The binder covered a largely hydrophobic β-sheet surface on an enoyl-CoA hydratase-related protein from Actinomycetes, together with an exposed strand edge and the neighbouring loops. All structures were computed, and every statement about binding came from a predicted interface score rather than a measurement.

Target sequence: MPTLDRQDAVFLLELGDGENRFHPDWIASVDAALEQVEQAEGPRALVTTASGKFFSNGLDLDWLSGHSDQHESYILGVHRLLARVLALPVITVAALQGHTFAAGAMLSLAHDFRVMRADRGFWCLPEADIGLPFTRGMSRWCRPG

Starting binder: MRLRLIAAFGGRPTFAYDDDDDGDPIEILRSIKEFFENNPDEPSEISEESREKLERFMEYLDQ

In silico complex, binder last:
Amino acid sequence: MPTLDRQDAVFLLELGDGENRFHPDWIASVDAALEQVEQAEGPRALVTTASGKFFSNGLDLDWLSGHSDQHESYILGVHRLLARVLALPVITVAALQGHTFAAGAMLSLAHDFRVMRADRGFWCLPEADIGLPFTRGMSRWCRPG
Amino acid sequence: MRLRLIAAFGGRPTFAYDDDDDGDPIEILRSIKEFFENNPDEPSEISEESREKLERFMEYLDQ
Repeated sequence: MPTLDRQDAVFLLELGDGENRFHPDWIASVDAALEQVEQAEGPRALVTTASGKFFSNGLDLDWLSGHSDQHESYILGVHRLLARVLALPVITVAALQGHTFAAGAMLSLAHDFRVMRADRGFWCLPEADIGLPFTRGMSRWCRPG
Repeated sequence: MRLRLIAAFGGRPTFAYDDDDDGDPIEILRSIKEFFENNPDEPSEISEESREKLERFMEYLDQ
């Protein structure tokens, strides 16, 4: 599960050590962390990263397949999370230590900057209709890392 | 850390770095600032909003 830590004026959001899929509980935890960053006073920054093989493997399609009646609310929740990162009034950096796919790639794009390991990990945003809204700035490209 | 610019999508740059460690969060931010200081011809790769946020934060750190 995501954790938030602070070193001086820099918040460190750790997305987890697994696949870091967008499960509703995971989304809620990230959202709570972003709220803490937003509510803090004074100069601050956010660095988002993860541990292990994945930065994020995207949507939790296993959860969604079991909750199809919540499809629209789930996608809206993902969209709201991405928009919250994009609108944060602090400098944001995604430190891509591992594989970054689909909605995970969109999350990375919502940050001001991305820094990625050149020696490990793919960054990929598949051109597939998976129910996510596309913006002009987040359109279809796939990049091995 | 030494950064290479590999994409700038809508004024939101993506950098790569070779190998090694976890990356201290402050070191990451400082490395980005140093990249733009050492590459002044790259200012078109960053949105004005992102640049202002970075400058405000780095000024605080340098006090």

The binder's second strand paired with the target backbone at Arg114, Met116 and Ala118. Its two helices lay over target Val10, Ile91, Val93, Phe113 and Val115, while binder Arg12 and Lys53 formed salt bridges with target Asp112. A script chose the mutations, and each mutant was made from and compared with the current lead, initially the starting design. Mutated positions always belong to the binder.

The first mutant combined D22M, I46V and S50H. Loop residue Asp22 had no stable partner, Ile46 touched target Phe113, and Ser50 hydrogen-bonded to target Asp112. Predicted binding was essentially unchanged, and the mutations were not kept. Met22 reached target Ala95 and Gln97, but Val46 lost its contact and His50 its hydrogen bond, so gains and losses may have cancelled.

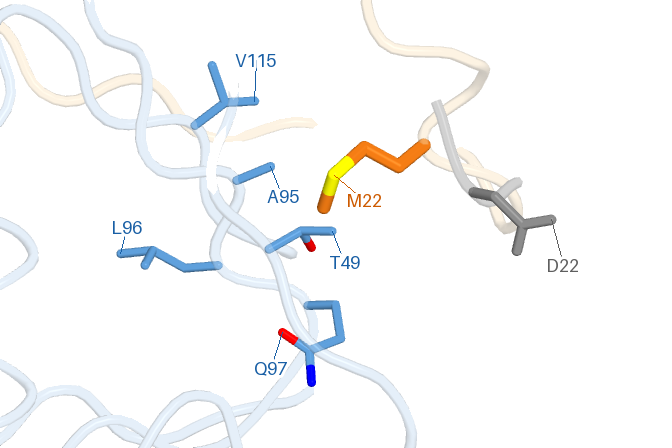
D22M near target Ala95 and Gln97, with the old side chain gray, the new one orange and target residues blue. In every panel, a dashed line is a polar contact in that particular model; the text counts only contacts that most of the models share.

I46M, L54Q and Y60R came next. Ile46 and second-helix Leu54 shared target Phe113, Leu54 also met target Ile91, and Tyr60 rested against target Ala9 and Pro43. The calculation disfavored this mutant. Met46 and Arg60 preserved their contacts, and Arg60 added a salt bridge to target Asp8. Gln54 lost target Phe113, suggesting that a polar amide suited this hydrophobic patch poorly.

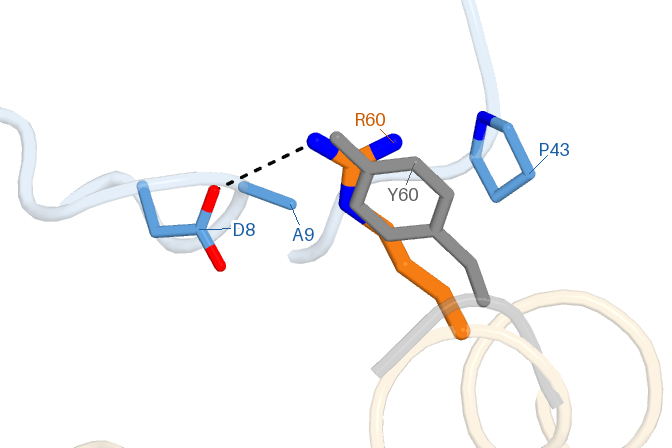
Y60R beside target Asp8, Ala9 and Pro43.

Y17L, I26V and F57N altered the second strand and both helices. Tyr17 lay along target Val115 to Arg117, Ile26 touched target Val10, and Phe57 spanned target Ala9, Val10, Pro43 to Ala45 and Ile91. The modelled interface deteriorated sharply. Val26 kept its contact, but Leu17 retained only backbone pairing and Asn57 reached only target Ile91. Lost aromatic packing was a likely cause.

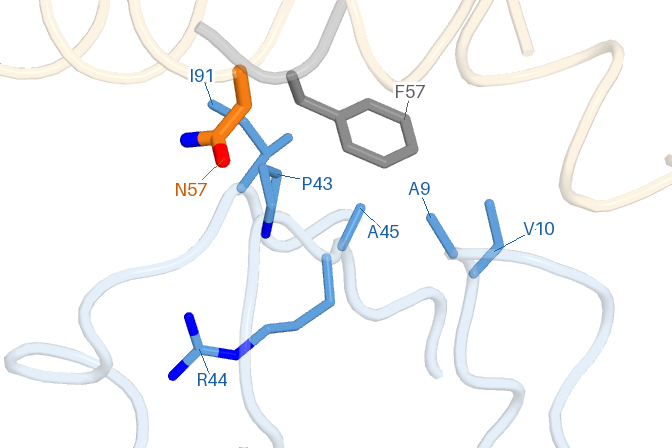
F57N among target Ala9, Val10, Ala45 and Ile91.

In D18E, L29Y and F36E, the original Asp18 grazed target Ala118, while in the first helix Leu29 met target Val10, Ile91 and Val93, and Phe36 met target Phe113. The mutant was predicted to bind far more weakly and could not be placed reliably. Burying a hydroxyl or bringing a charge to the nonpolar surface may have been responsible.

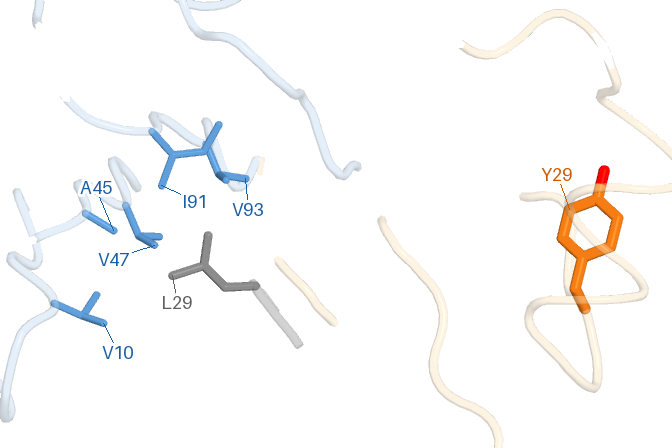
L29Y, laid onto the earlier design's pose, near target Val10, Ile91 and Val93.

The next mutant carried R12Q, F15I and L29V. Besides its salt bridge, Arg12 hydrogen-bonded to the target backbone from Leu109 to His111. Phe15 covered target Phe113 and Val115, and Leu29 sat against the target sheet. The combination was strongly disfavored by the calculation. Gln12 met target Leu109 and Arg114 but lost the arginine's network, Ile15 kept only backbone pairing, and Val29 scarcely reached the sheet. Each loss could have contributed.

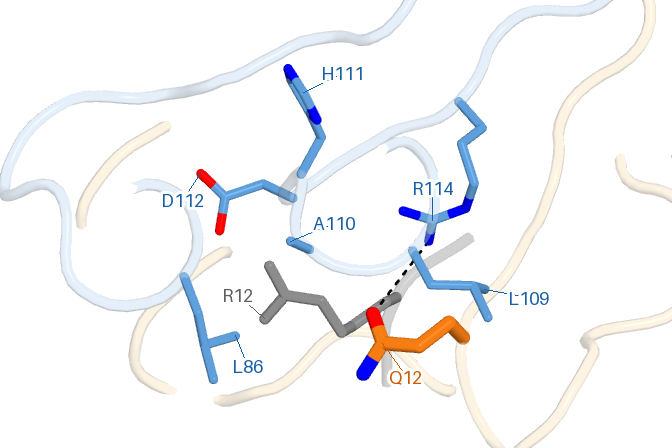
R12Q beside target Leu109 to Asp112 and Arg114.

L3R, D18Y and D24N all fell in loops, where Leu3 touched target Val115, Asp18 brushed target Ala118 and Asp24 had no regular partner. The result was far inferior by the score. The binder shifted, with Tyr18 making the backbone bonds to target Met116 and Ala118 previously made by Tyr17. Arg3 lost contact and Asn24 only skimmed target Gln7. The altered strand pairing probably disturbed binder Arg12 and Pro13, which both lost contacts.

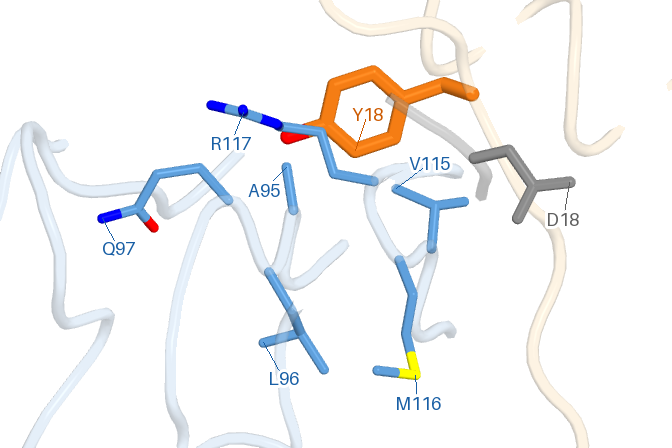
D18Y near target Ala95 and Val115 to Arg117, with the old binder laid onto the new pose.

A8S and F9V, in the first strand, were joined by D22M. Of the original residues only Phe9 had persistent contacts, with target Gly137 and Met138. This mutant was predicted to bind more tightly and became the current lead. Ser8 and Val9 lay lightly against the target around Thr135, and Met22 again met target Ala95 and Gln97. That added packing may have helped, but D22M had also appeared in a neutral mutant, and the contacts did not clearly explain the gain.

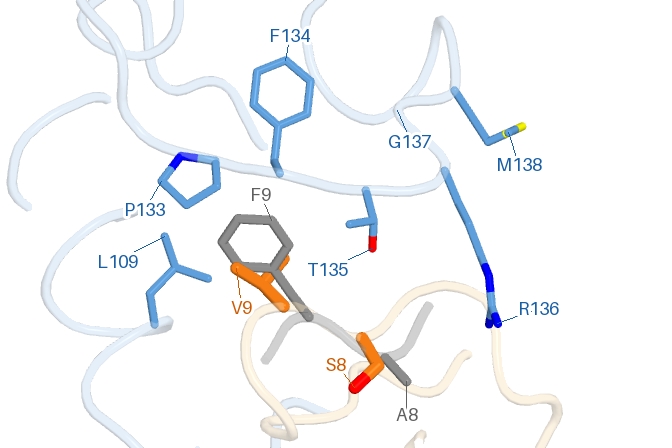
F9V and A8S beside target Pro133 to Met138.

A7G, L29F and D62N followed. Ala7 touched target Trp141, Leu29 still met target Val10, Ile91 and Val93, and Asp62 had no lasting contact. The modelled interface improved, and all three mutations entered the current lead. Phe29 kept the leucine's partners and added target Ala45 and Val47, while neighbouring binder Ile28 gained target Val47 and Val93. Gly7 only grazed target Phe134 and Asn62 remained free, making fuller coverage of the sheet the likeliest explanation, although L29F was not tested alone.

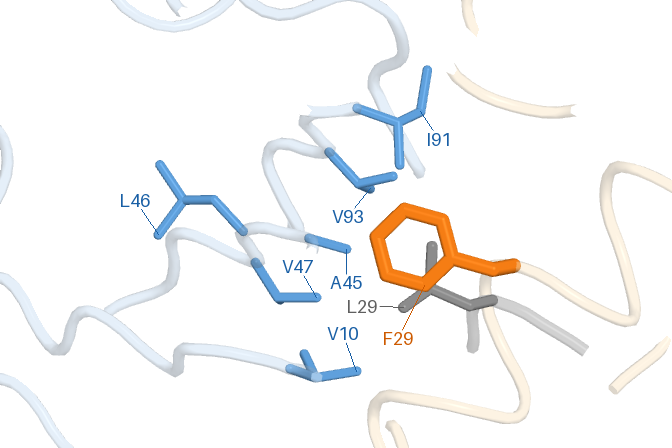
L29F among target Val10, Ala45, Val47, Ile91 and Val93.

Another mutant combined D20E, I46A and K53R. Asp20 lay loosely by target Arg117 and Asp119, and Ile46 touched target Phe113. Lys53 bonded to target Asp112 and the backbone of target Leu88 and Val90. The score hardly moved, and the current lead was retained. Glu20 stayed peripheral and Ala46 kept its contact. Arg53 lost the backbone bonds but preserved the salt bridge, which perhaps sufficed.

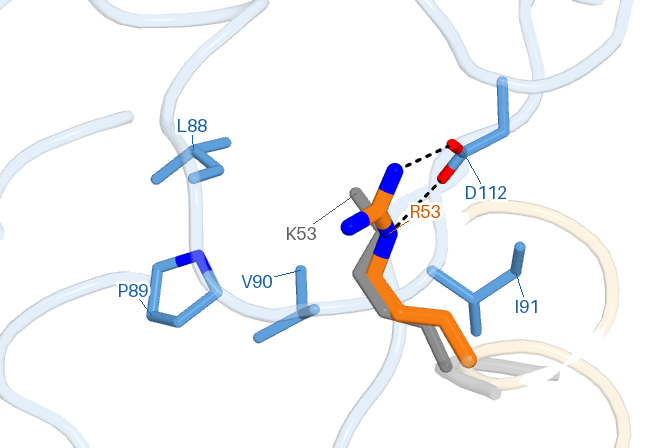
K53R near target Leu88, Val90, Ile91 and Asp112.

F15L and Y17F changed two strand residues that lay over target Val115, while E42K changed a loop residue with no settled partner. Together they were expected to hurt. Phe17 reproduced the tyrosine's contacts and Lys42 remained free, whereas Leu15 kept its backbone bonds but lost target Val115. Reduced packing at position 15 was a plausible cause, although the charge reversal could not be excluded.

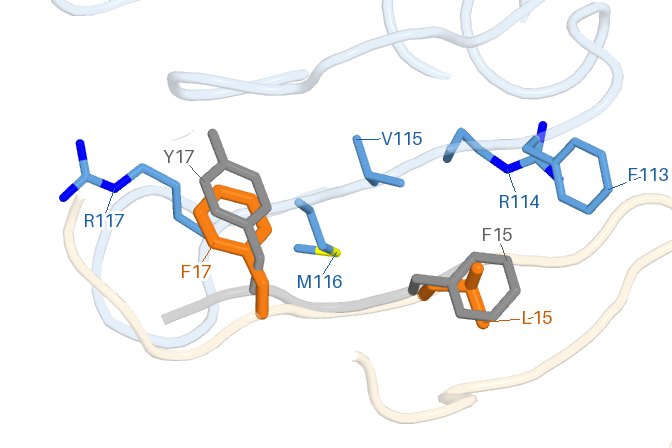
Y17F and F15L along target Phe113 to Arg117.

R12K, Y17I and F57E replaced the arginine bonded to target Ala110, His111 and Asp112, the tyrosine along the target's edge strand, and the ring between target Val10, Ala45 and Ile91. Predicted binding was much weaker, and the binder moved. Lys12 bonded to the backbone of target Leu109 without a salt bridge, Ile17 kept backbone pairing and target Val115, and Glu57 touched only target Ile91. A carboxylate probably suited that nonpolar site badly, and lysine appeared unable to reproduce arginine's branched hydrogen bonding.

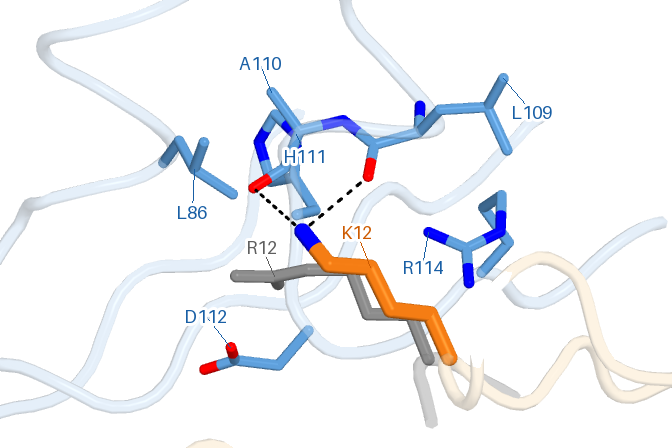
R12K beside target Leu109 to Asp112 and Arg114.

P13D, I32Q and K53V affected two residues touching target Phe113 and the lysine paired with target Asp112. The calculation disfavored them heavily. Gln32 kept its contact, but Asp13 lost target Phe113 and its strand pairing with target Arg114. Val53 made only nonpolar contacts, and binder Arg12 lost hydrogen bonds. Adding an acid and removing a base near target Asp112 was probably unfavorable.

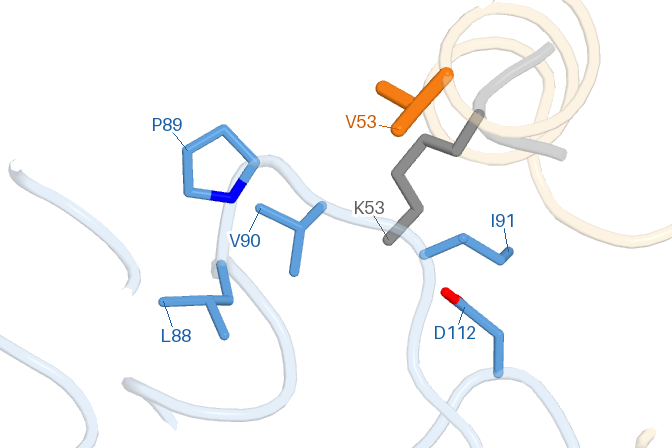
K53V near target Pro89, Val90, Ile91 and Asp112.

In S8Y, E45Q and F57M, the original Ser8 brushed target Pro133, Glu45 had no stable partner, and Phe57 met target Ala9, Val10, Arg44, Ala45 and Ile91. The mutant was inferior by the score. Neither Tyr8 nor Gln45 engaged the target, and Met57 retained only target Ala45 and Ile91. Hydrophobicity alone apparently did not replace the breadth of the ring.

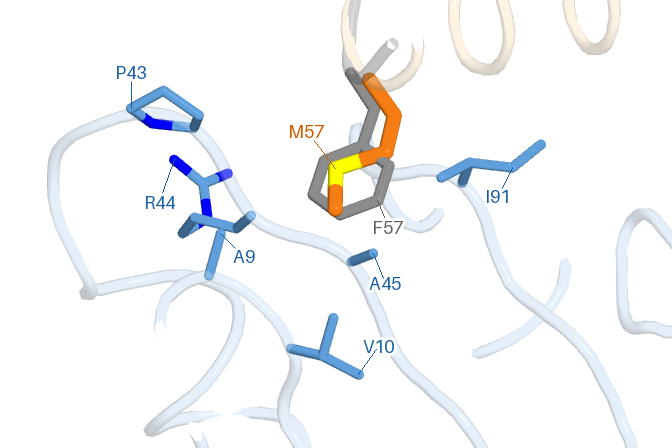
F57M among target Ala9, Val10, Arg44, Ala45 and Ile91.

P13Y, I46L and L54P each changed a residue in contact with target Phe113. The modelled interface deteriorated greatly. Tyr13 and Leu46 maintained the earlier contacts, but Pro54 lost target Phe113 and nearly lost target Ile91. Proline lacks a backbone amide hydrogen and may also have distorted the second helix.

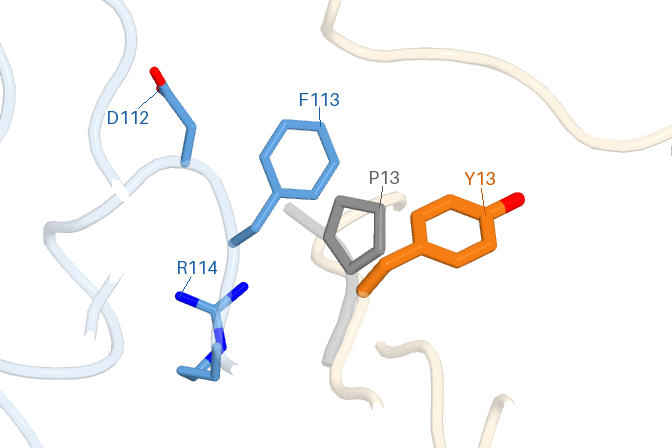
P13Y beside target Asp112, Phe113 and Arg114.

F15P, I28K and F57N were then combined. Phe15 paired with the backbone of target Arg114 and Met116, Ile28 covered target Val47, Val93 and Val115, and Phe57 occupied its site by target Ile91. Binding was predicted to be far weaker, and no dependable arrangement emerged. Proline could have interrupted strand pairing, while lysine and asparagine would have brought polar groups onto hydrophobic surface.

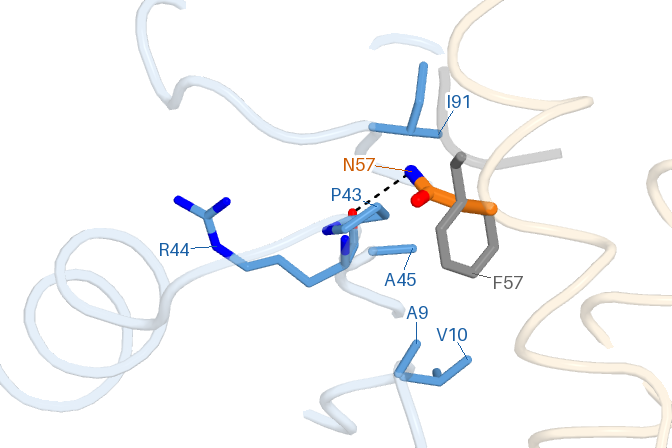
F57N with target Val10, Pro43, Ala45 and Ile91.

S8V, R12G and K53F changed the peripheral serine and both basic partners of target Asp112. These mutations were expected to hurt substantially. Val8 found no partner, Gly12 kept only a backbone bond to target Arg114, and Phe53 lay against target Pro89 to Ile91 without polar bonds. The loss of the salt bridges and their accompanying hydrogen bonds was the probable reason.

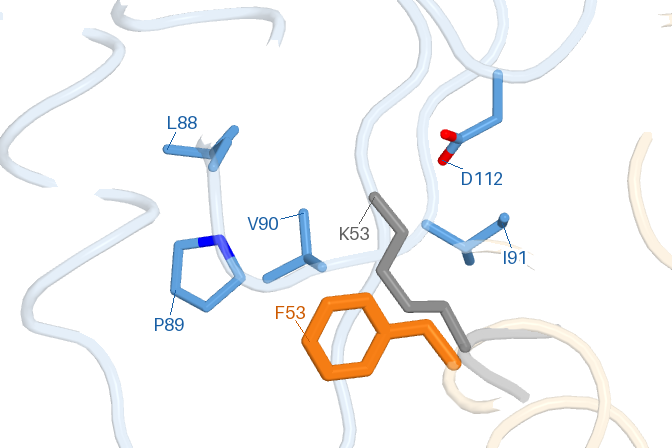
K53F near target Leu88 to Ile91 and Asp112.

R12H, F15W and I28V again changed the arginine at target Asp112, along with two residues covering target Val115. The calculation favored the current lead over this mutant. His12 merely grazed target Arg114, Trp15 kept strand pairing but met target Phe113 instead of Val115, and Val28 retained only target Val93. Both the missing arginine network and thinner packing may have mattered.

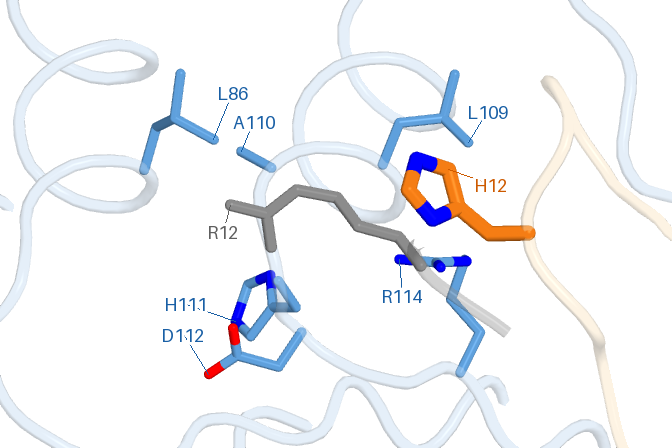
R12H beside target Ala110, His111, Asp112 and Arg114.

For L3V, Y17I and M22I, the original Leu3 skimmed target Val115, Tyr17 lay along target Val115 to Arg117, and Met22 touched target Ala95. Predicted binding stayed about level, leaving the current lead in place. Val3 was free, Ile22 kept its contact, and Ile17 retained only backbone bonds. The ring at position 17 thus appeared dispensable in this setting.

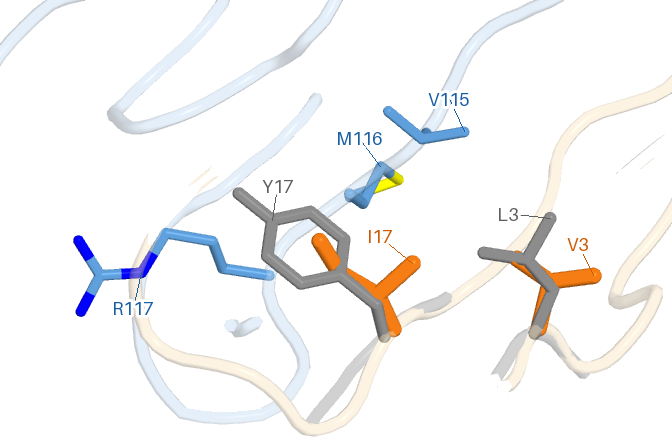
Y17I and L3V near target Val115, Met116 and Arg117.

Y17V, S50H and K53R altered the same tyrosine and two second-helix residues bonded to target Asp112. The mutant was markedly inferior by the score. Val17 kept strand pairing and target Val115, and His50 and Arg53 preserved the polar bonds. Arg53 lost packing against target Pro89 to Ile91, as did binder Ile28 against target Val47 and Val115. Identical or similar mutations had appeared in neutral mutants, and these contacts did not fully explain so large a decline.

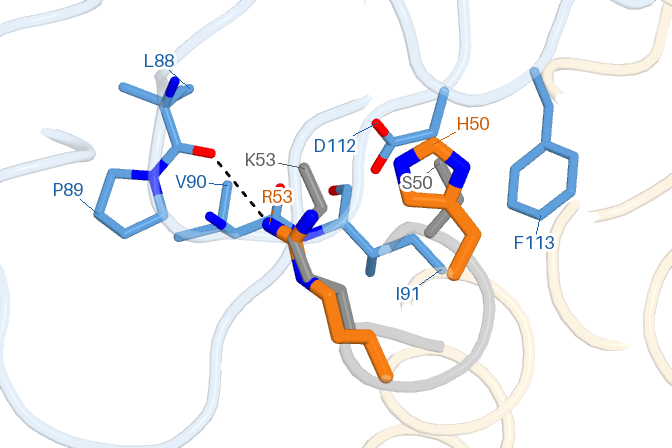
K53R and S50H near target Leu88, Val90, Asp112 and Phe113.

The best design overall carried A7G, A8S, F9V, D22M, L29F and D62N. It was predicted to bind more tightly than the starting design, and its interface was modelled with confidence.

Final binder: MRLRLIGSVGGRPTFAYDDDDMGDPIEIFRSIKEFFENNPDEPSEISEESREKLERFMEYLNQ

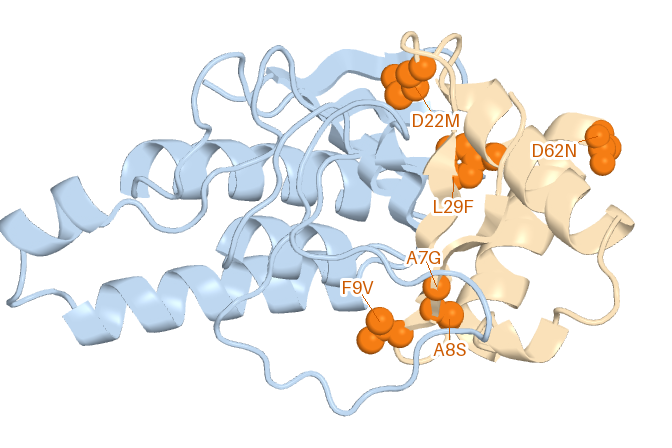
The final complex, with the target pale blue, the binder pale orange and side chains that differ from the start as orange spheres.

The predictions favored a binder whose strand paired with target Arg114, Met116 and Ala118 through positions 13, 15 and 17, with the backbone apparently mattering more than the ring at 17. Around target Asp112 they favored binder Arg12 and a basic residue at 53, most consistently lysine, each also able to bond to the nearby target backbone. Over the hydrophobic sheet they favored phenylalanine at binder positions 15, 29 and 57, supported by Ile28 and Leu54, with a nonpolar residue at 22 reaching target Ala95. Because mutations came in groups, these individual preferences remained inferences. The calculation disfavored mutants that replaced Arg12, removed the charge at 53, put smaller or polar side chains at 28, 29, 54 or 57, shifted the strand pairing, or introduced proline at 15 or 54.